Q: What surface does the binder cover? The target is a DUF59 domain-containing protein from Xanthomonadaceae.

Target sequence: MDQDHYCREVAAVLDSRAEQIADRLQATLKRLPRETKEVTVGVHVDQDGEGFLTVRIHLSGPNLYVLNQSISETAELLGTVMTPDGFKPPLPVMSPGEDTFSVSDALADCAIQWLHSRWSLLRPPMISVPISIASMGGYGSIGQIRLSSFGT

Starting binder: SDIEEELIRDLIQFITQVIERLRRIRRRGGRGARRERRRLRREFKFQLEFLARKYRRSLEEIKEIVLEVIEDGEVPDMSEEDRREIKSLLQ

Modelled complex:
């Protein structure tokens, strides 16, 4: 499949998990520690195939580790697991030698675009600190999208 | 610089907490310990990627700084086993 088809299939999988992502996003943003200075929705792509795509919230601020432990129960908005039946959720798999594009870069860009385009539908609560969606690990071409701190 | 000092403080705090978690895992043993080690390795990777982005460093630069921090005695009460386990997580 080509990159556009791959990205459409990724988006369909993310749509099927939109309620889970929204619930975790809302739960996390409603309980940000007072010391939080910045929120990053991080897109992590794993090249070794285990946990292929992970979307999680990272907080910036003082005492970084302690700060992020306070949201650890809901910070992972989406995680992929390999099962005997394949990935869950079932992200598209490219056959060896089939791909004419970087799958890791496309996955990162597609996930960022999906989060951005669906942001209002995820109904995040209003927060008083900067929030962005960002690629972790250097994958993709988008890098970062800054979001409104006063979104409704 | 103030930015480098902040990065080093973040790393020292992070590594200290990872060591405490590794020590708890070592005490448990068994299948639960193996699952927790996999989870920790994954979280360690994600946290380093986040710090690399936050401080505008490559992941390799962050790993080099972690190695310096654990070798220079910046993390209190670190054993040789702790140091070896952190090095393993950097792989």
């Amino acid at each position: 499949m080509d990159q556009d088809h791959y990205c459409r299939e990724v988006a369909a999988v993310l749509d099927s998990r939109a309620e889970q992502i929204a619930d975790r996003l809302q739960a996390t943003l409603k309980r940000l520690p007072r010391e939080t200075k910045e929120v990053t929705v991080g897109v992590h792509v794993d090249q070794d195939g285990e946990g292929f795509l992970t979307v999680r919230i990272h907080l910036s601020g003082p005492n970084l580790y302690v700060l992020n432990q306070s949201i650890s129960e809901t910070a992972e908005l989406l995680g992929t697991v390999m099962t005997p039946d394949g990935f869950k959720p079932p992200l598209p798999v490219m056959s060896p030698g089939e791909d004419t594009f970087s799958v890791s870069d496309a996955l990162a860009d597609c996930a960022i675009q999906w989060l951005h385009s669906r942001w209002s539908l995820l109904r995040p609560p209003m927060i008083s600190v900067p929030i962005s969606i960002a690629s972790m690990g250097g994958y993709g071409s988008i890098g970062q999208i800054r979001l409104s701190s006063f979104g409704t | 610089s103030d930015i480098e000092e902040e990065l080093i403080r973040d790393l020292i705090q992070f590594i200290t907490q990872v060591i405490e978690r590794l020590r708890r895992i070592r005490r448990r043993g068994g299948r639960g310990a193996r699952r927790e080690r996999r989870r920790l390795r994954r979280e360690f990777k994600f946290q380093l990627e986040f710090l690399a982005r936050k401080y505008r460093r490559s992941l390799e630069e962050i790993k080099e700084i972690v190695l310096e921090v654990i070798e220079d005695g910046e993390v209190p009460d670190m054993s040789e086993e702790d140091r070896r386990e952190i090095k393993s997580l950097l792989q």

A: It covers several strands, a nearby helix and adjoining loops. The binder's first helix lies against the target's Asn63, Leu64 and Tyr65, while its second crosses the strands at the target's His44, Arg56 and His58 and reaches Met136. Every structure and binding outcome here is computed, not measured.

Q: This design is the baseline until a variant outranks it. What do the binder mutations Q13P, K45R, F46S and E49Q do together?

A: They are predicted to weaken binding. Ser46 keeps the target's His44 but loses Thr54 and Arg56, which the phenylalanine ring covered. Pro13, a poor fit for a helix, gives up a hydrogen bond to the backbone of the target's Leu64. Gln49 still bonds to His44, and Arg45 makes no lasting contact. No single mutation can be blamed.

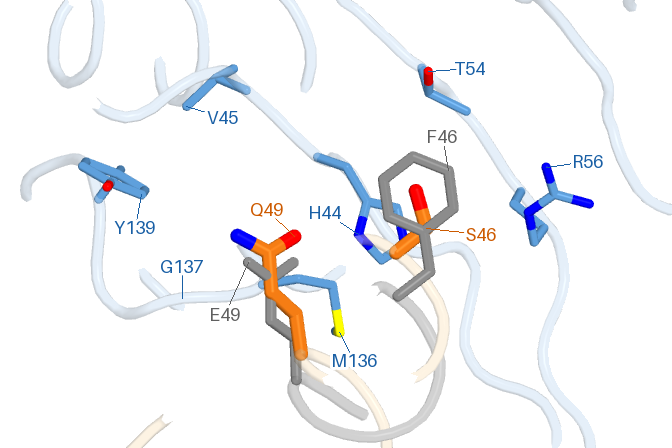
E49Q and F46S near the target's His44, Thr54 and Arg56, with old side chains gray, new ones orange and target residues blue. The close-ups each come from a single predicted structure, whose polar contacts are dashed; some don't hold up in repeat predictions, and the text doesn't count them.

Q: What about E49D, in the second helix?

A: It ranks worse. The binder's Glu49 hydrogen-bonds to the target's His44 and rests against Gly137, but aspartate only grazes them. The charge is unchanged, so the shorter reach is the likely cause.

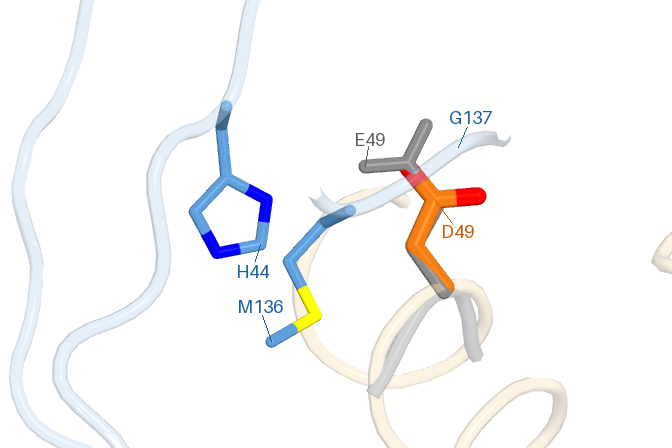
E49D beside the target's His44, Met136 and Gly137.

Q: And I15A, in the first helix?

A: It is expected to help, and becomes the baseline. Neither side chain holds a contact with the target. The binder's Gln13 gains a hydrogen bond to the target's Asn63 while leaving Tyr65, so the helix may settle differently, but the contacts do not clearly explain the gain.

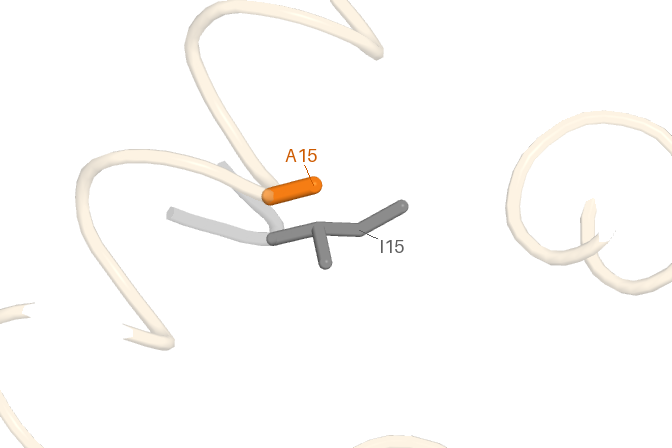
I15A, with no target residue close enough to draw.

Q: How does R53W fare, in the second helix?

A: It is predicted to boost binding and is carried forward. Arginine lies against the target's Ala134, Met136 and Gln144, hydrogen-bonding to the last. Tryptophan gives up that bond but touches all three and adds Thr40, which the binder's Phe50 now reaches too. A broad ring probably suits this largely nonpolar patch better than a charge.

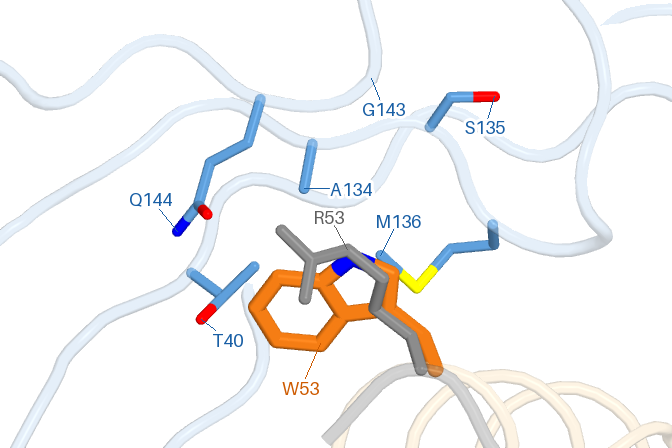
R53W among the target's Thr40, Ala134, Met136 and Gln144.

Q: What follows from R42N?

A: Predicted binding is about the same, so the baseline stays. The binder's Arg42 forms a salt bridge with the target's Glu76, and asparagine replaces it with nothing. That bridge appears dispensable.

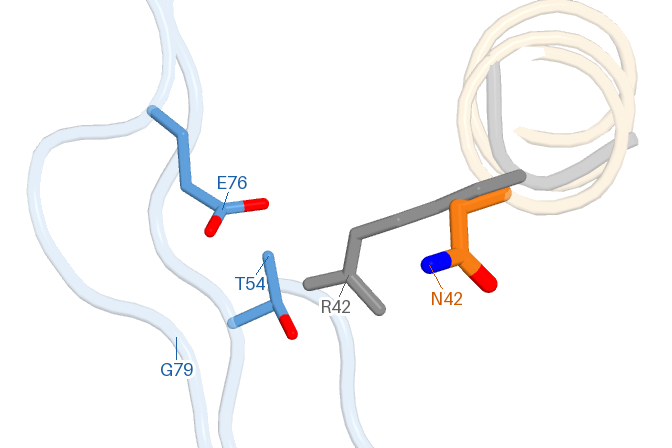
R42N near the target's Thr54, Glu76 and Gly79.

Q: Back in the first helix, what does Q17F do?

A: It ranks about level and is not kept. Phenylalanine touches the target's Tyr65 and Val66 just as glutamine does, while the binder's Val18 loses Tyr65. The ring finds no new partner.

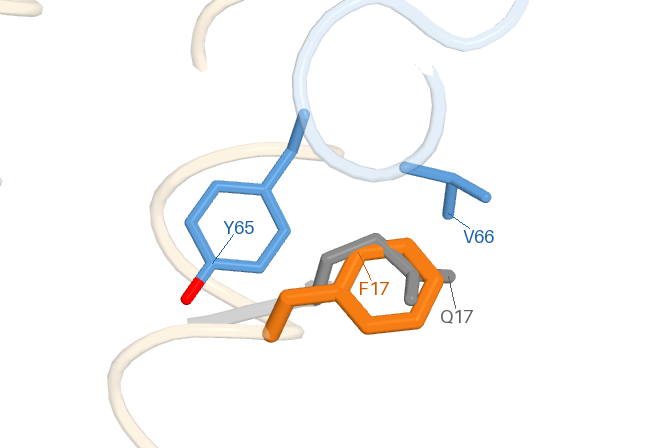
Q17F beside the target's Tyr65 and Val66.

Q: And Q47Y, in the second helix?

A: It is expected to make little difference, and the baseline holds. The binder's Gln47 touches the target's Asn68, whereas tyrosine lies against Leu64 and Tyr65 and hydrogen-bonds to the Tyr65 backbone. The binder's Val18 and Arg21 lose Tyr65, so gains and losses may cancel.

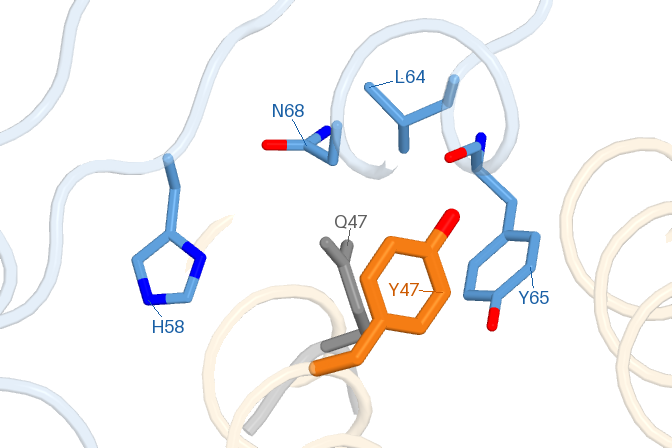
Q47Y near the target's Leu64, Tyr65 and Asn68.

Q: What happens with Q13F, F14E, R21P and R42A combined?

A: The set is predicted to diminish binding. Phe13 touches the target's Tyr65 but cannot make glutamine's hydrogen bonds to Asn63 and Leu64. Glu14 loses the ring's contact with Tyr65, Pro21 loses bonds to Tyr65 and Gln69, and Ala42 drops the salt bridge. Since that bridge seems dispensable, the first helix is the likelier source of the loss.

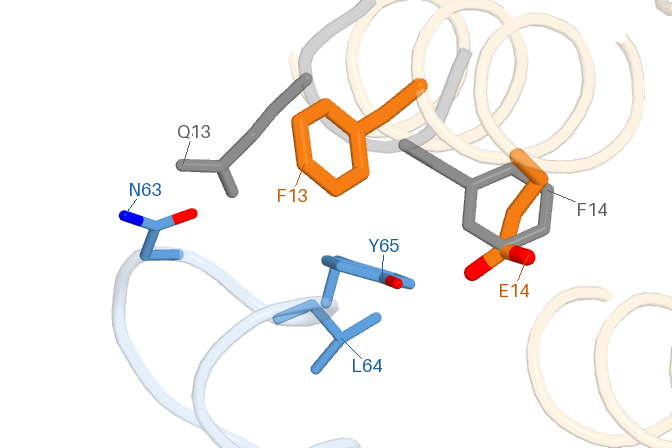
Q13F and F14E by the target's Asn63, Leu64 and Tyr65.

Q: How about Q17L, R42I, E43Y and E49R?

A: This variant ranks far worse, and the binder shifts on the target. Ile42 and Tyr43 land around the target's Phe52, with Tyr43 also reaching Thr80, Met82 and Phe87. Arg49 lacks glutamate's bond to His44, and the binder's Gln13, Leu17, Val18 and Arg21 lose their hold around Leu64 and Tyr65. The new contacts apparently cannot replace the old ones.

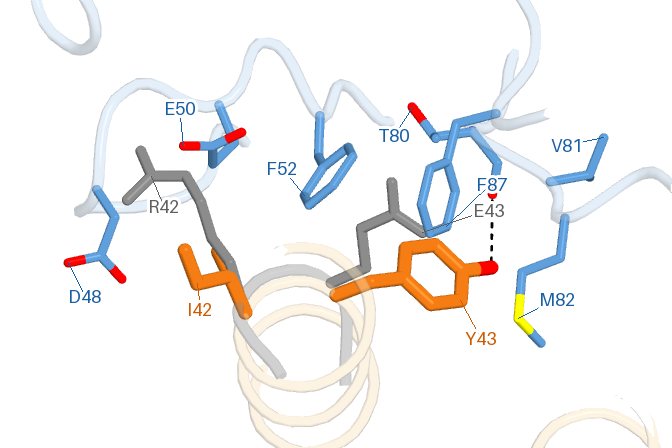
E43Y and R42I near the target's Phe52, Thr80, Met82 and Phe87, with the old binder laid onto the new pose.

Q: And E43Y alone?

A: It is expected to hurt. The binder's Glu43 hydrogen-bonds to the target's Gln69, while tyrosine leans on Tyr65 instead. The binder's Gln17 also loses Val66, and its Lys54 loses Leu64. A bulky ring may fit poorly at this polar spot.

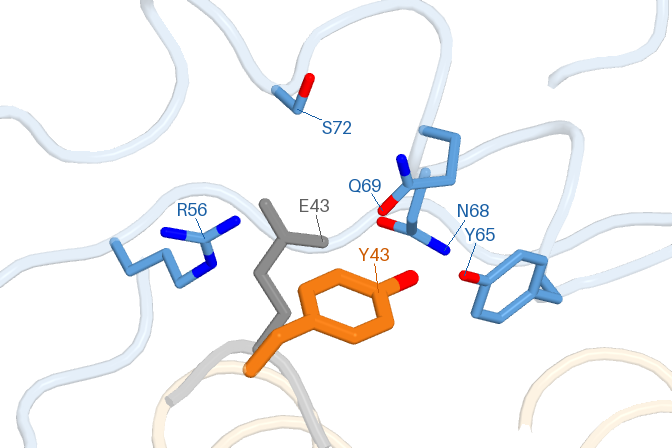
E43Y near the target's Arg56, Tyr65 and Gln69.

Q: What do Q13R, F14W, R42I and F46L give?

A: Together they are predicted to weaken binding. Arg13 loses the hydrogen bonds to the target's Asn63 and Leu64, and Ile42 loses the salt bridge. Trp14 keeps Tyr65, while the smaller Leu46 keeps His44 and Arg56 but misses Thr54. Positions 13 and 46 are plausible causes, though neither is isolated.

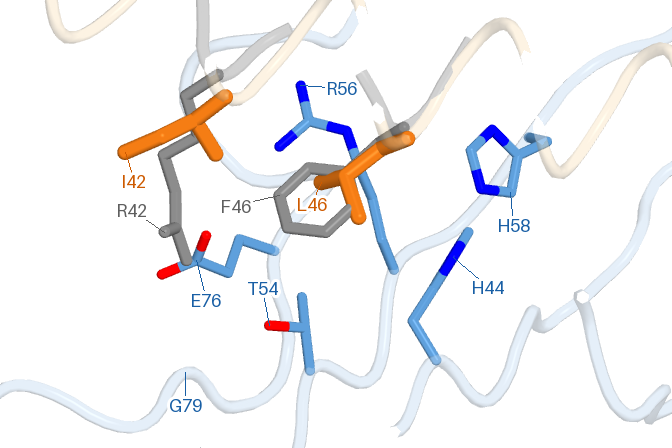
F46L and R42I near the target's His44, Thr54, Arg56 and Glu76.

Q: What about L40M, E43M, E49Q and L51F, all in the second helix?

A: They rank worse. Met43 trades the bond to the target's Gln69 for contact with Tyr65, as tyrosine does there, and the binder's Gln17, Val18 and Arg21 lose contacts with Tyr65 or Val66. Met40 still only brushes Tyr65, Gln49 keeps His44, and Phe51 keeps Leu64. Position 43 is a suspect, but no more than that.

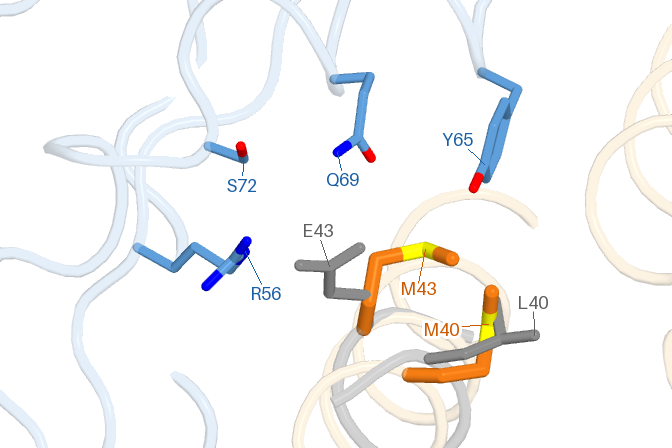
E43M and L40M near the target's Arg56, Tyr65 and Gln69.

Q: How does K45Y compare with the baseline?

A: It leaves predicted binding essentially unchanged and is set aside. The binder's Lys45 only skims the target's Asp46 and Asp48, and tyrosine holds no contact, so little seems to be at stake.

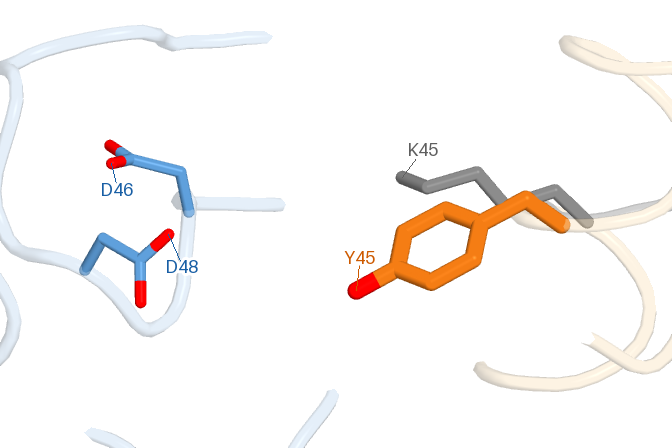
K45Y near the target's Asp46 and Asp48.

Q: And E43D?

A: It ranks about the same and is not adopted. Aspartate loses the bond to the target's Gln69 but forms a salt bridge with Arg56. Set beside E43Y, this suggests that an acidic side chain suits the position, with either partner.

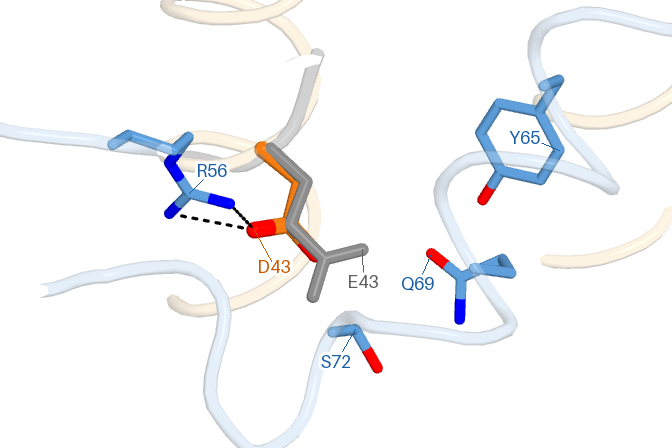
E43D near the target's Arg56 and Gln69.

Q: What does F50I do, in the second helix?

A: It is predicted to diminish binding sharply. The binder's Phe50 nestles among the target's Thr40, His58, Leu59, Leu64 and Met136, and isoleucine retains only His58. The binder's Gln13 and Lys54 lose their links to Leu64 too. Both side chains are hydrophobic, so the ring's size and flat shape probably matter.

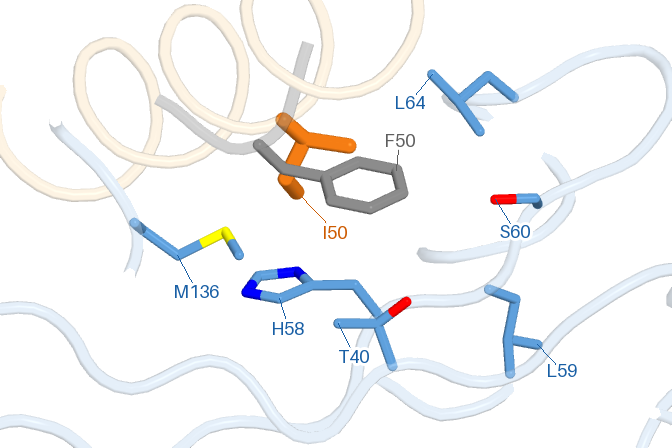
F50I among the target's Thr40, His58, Leu59, Leu64 and Met136.

Q: What about Q47I?

A: It is expected neither to help nor to hurt, so the baseline stands. Isoleucine exchanges the target's Asn68 for Tyr65, apparently an even trade.

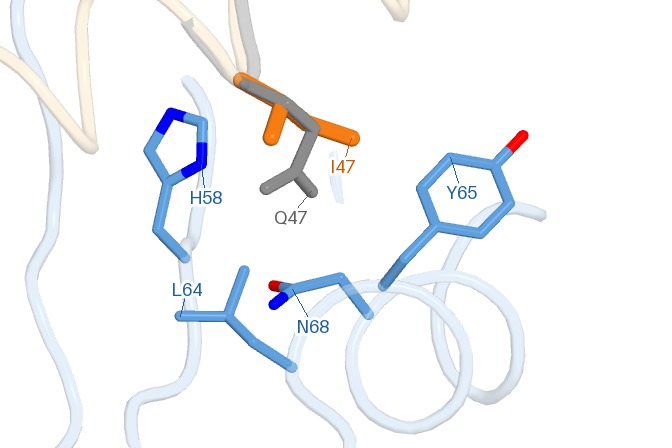
Q47I near the target's Leu64, Tyr65 and Asn68.

Q: And F14M, Q17V, R31E and Q47F together?

A: They are predicted to strengthen binding and become the baseline. Phe47 leaves the target's Asn68 for Leu64 and Tyr65, Met14 and Val17 stay against Tyr65, and position 31 remains off the interface. The binder's Lys54 gains a hydrogen bond to the target's Ser60, though its Arg21 loses one to Tyr65. The nonpolar side chains may fit better as a group, but none earns the credit alone, and tyrosine at 47 reaches the same residues without a gain.

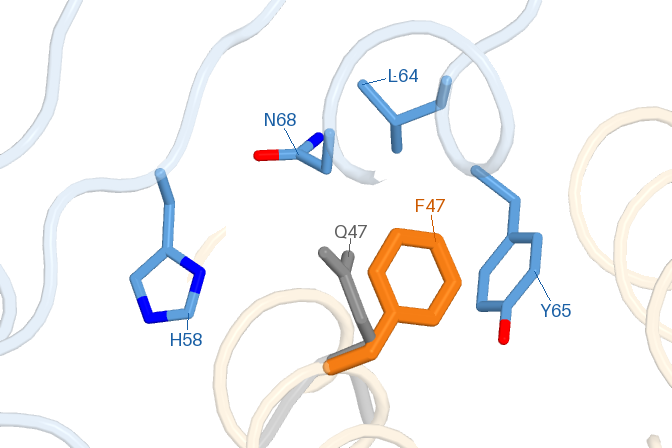
Q47F beside the target's Leu64, Tyr65 and Asn68.

Q: Which design is best overall?

A: The one carrying F14M, I15A, Q17V, R31E, Q47F and R53W. It ranks far better than the start, and its interface is predicted with confidence.

Its sequence: SDIEEELIRDLIQMATVVIERLRRIRRRGGEGARRERRRLRREFKFFLEFLAWKYRRSLEEIKEIVLEVIEDGEVPDMSEEDRREIKSLLQ

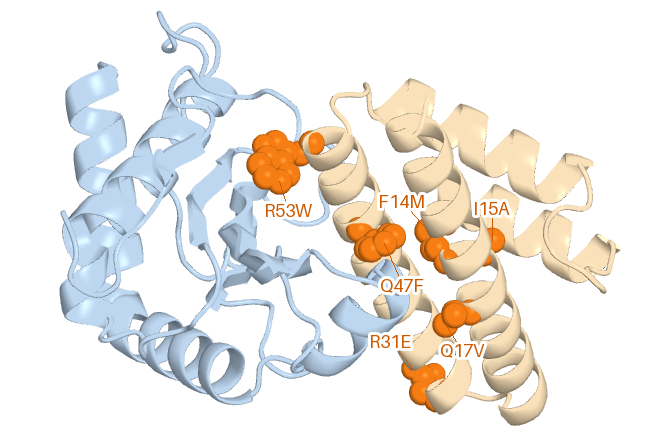
The final complex, with the target pale blue, the binder pale orange and side chains that differ from the start as orange spheres.

Q: What does this target want from a binder?

A: The predictions favor aromatic rings along the second helix: Phe50 between the target's His58, Leu64 and Met136, and Trp53 over Thr40, Ala134 and Met136. Phe46 across the target's His44, Thr54 and Arg56 also looks worth keeping, though it is only changed in combinations.

They also favor a side chain at binder position 49 long enough to hydrogen-bond to the target's His44, an acid at 43, and alanine over isoleucine at 15. With less certainty, they support Gln13 bonding to the target's Asn63 and Leu64 backbone, and a nonpolar group at 14, 17 and 47 around Tyr65. Binder positions 42 and 45 appear tolerant.

The changes to avoid are shrinking the binder's Phe50, shortening Glu49, placing a bulky ring at 43 and, probably, putting proline in the first helix.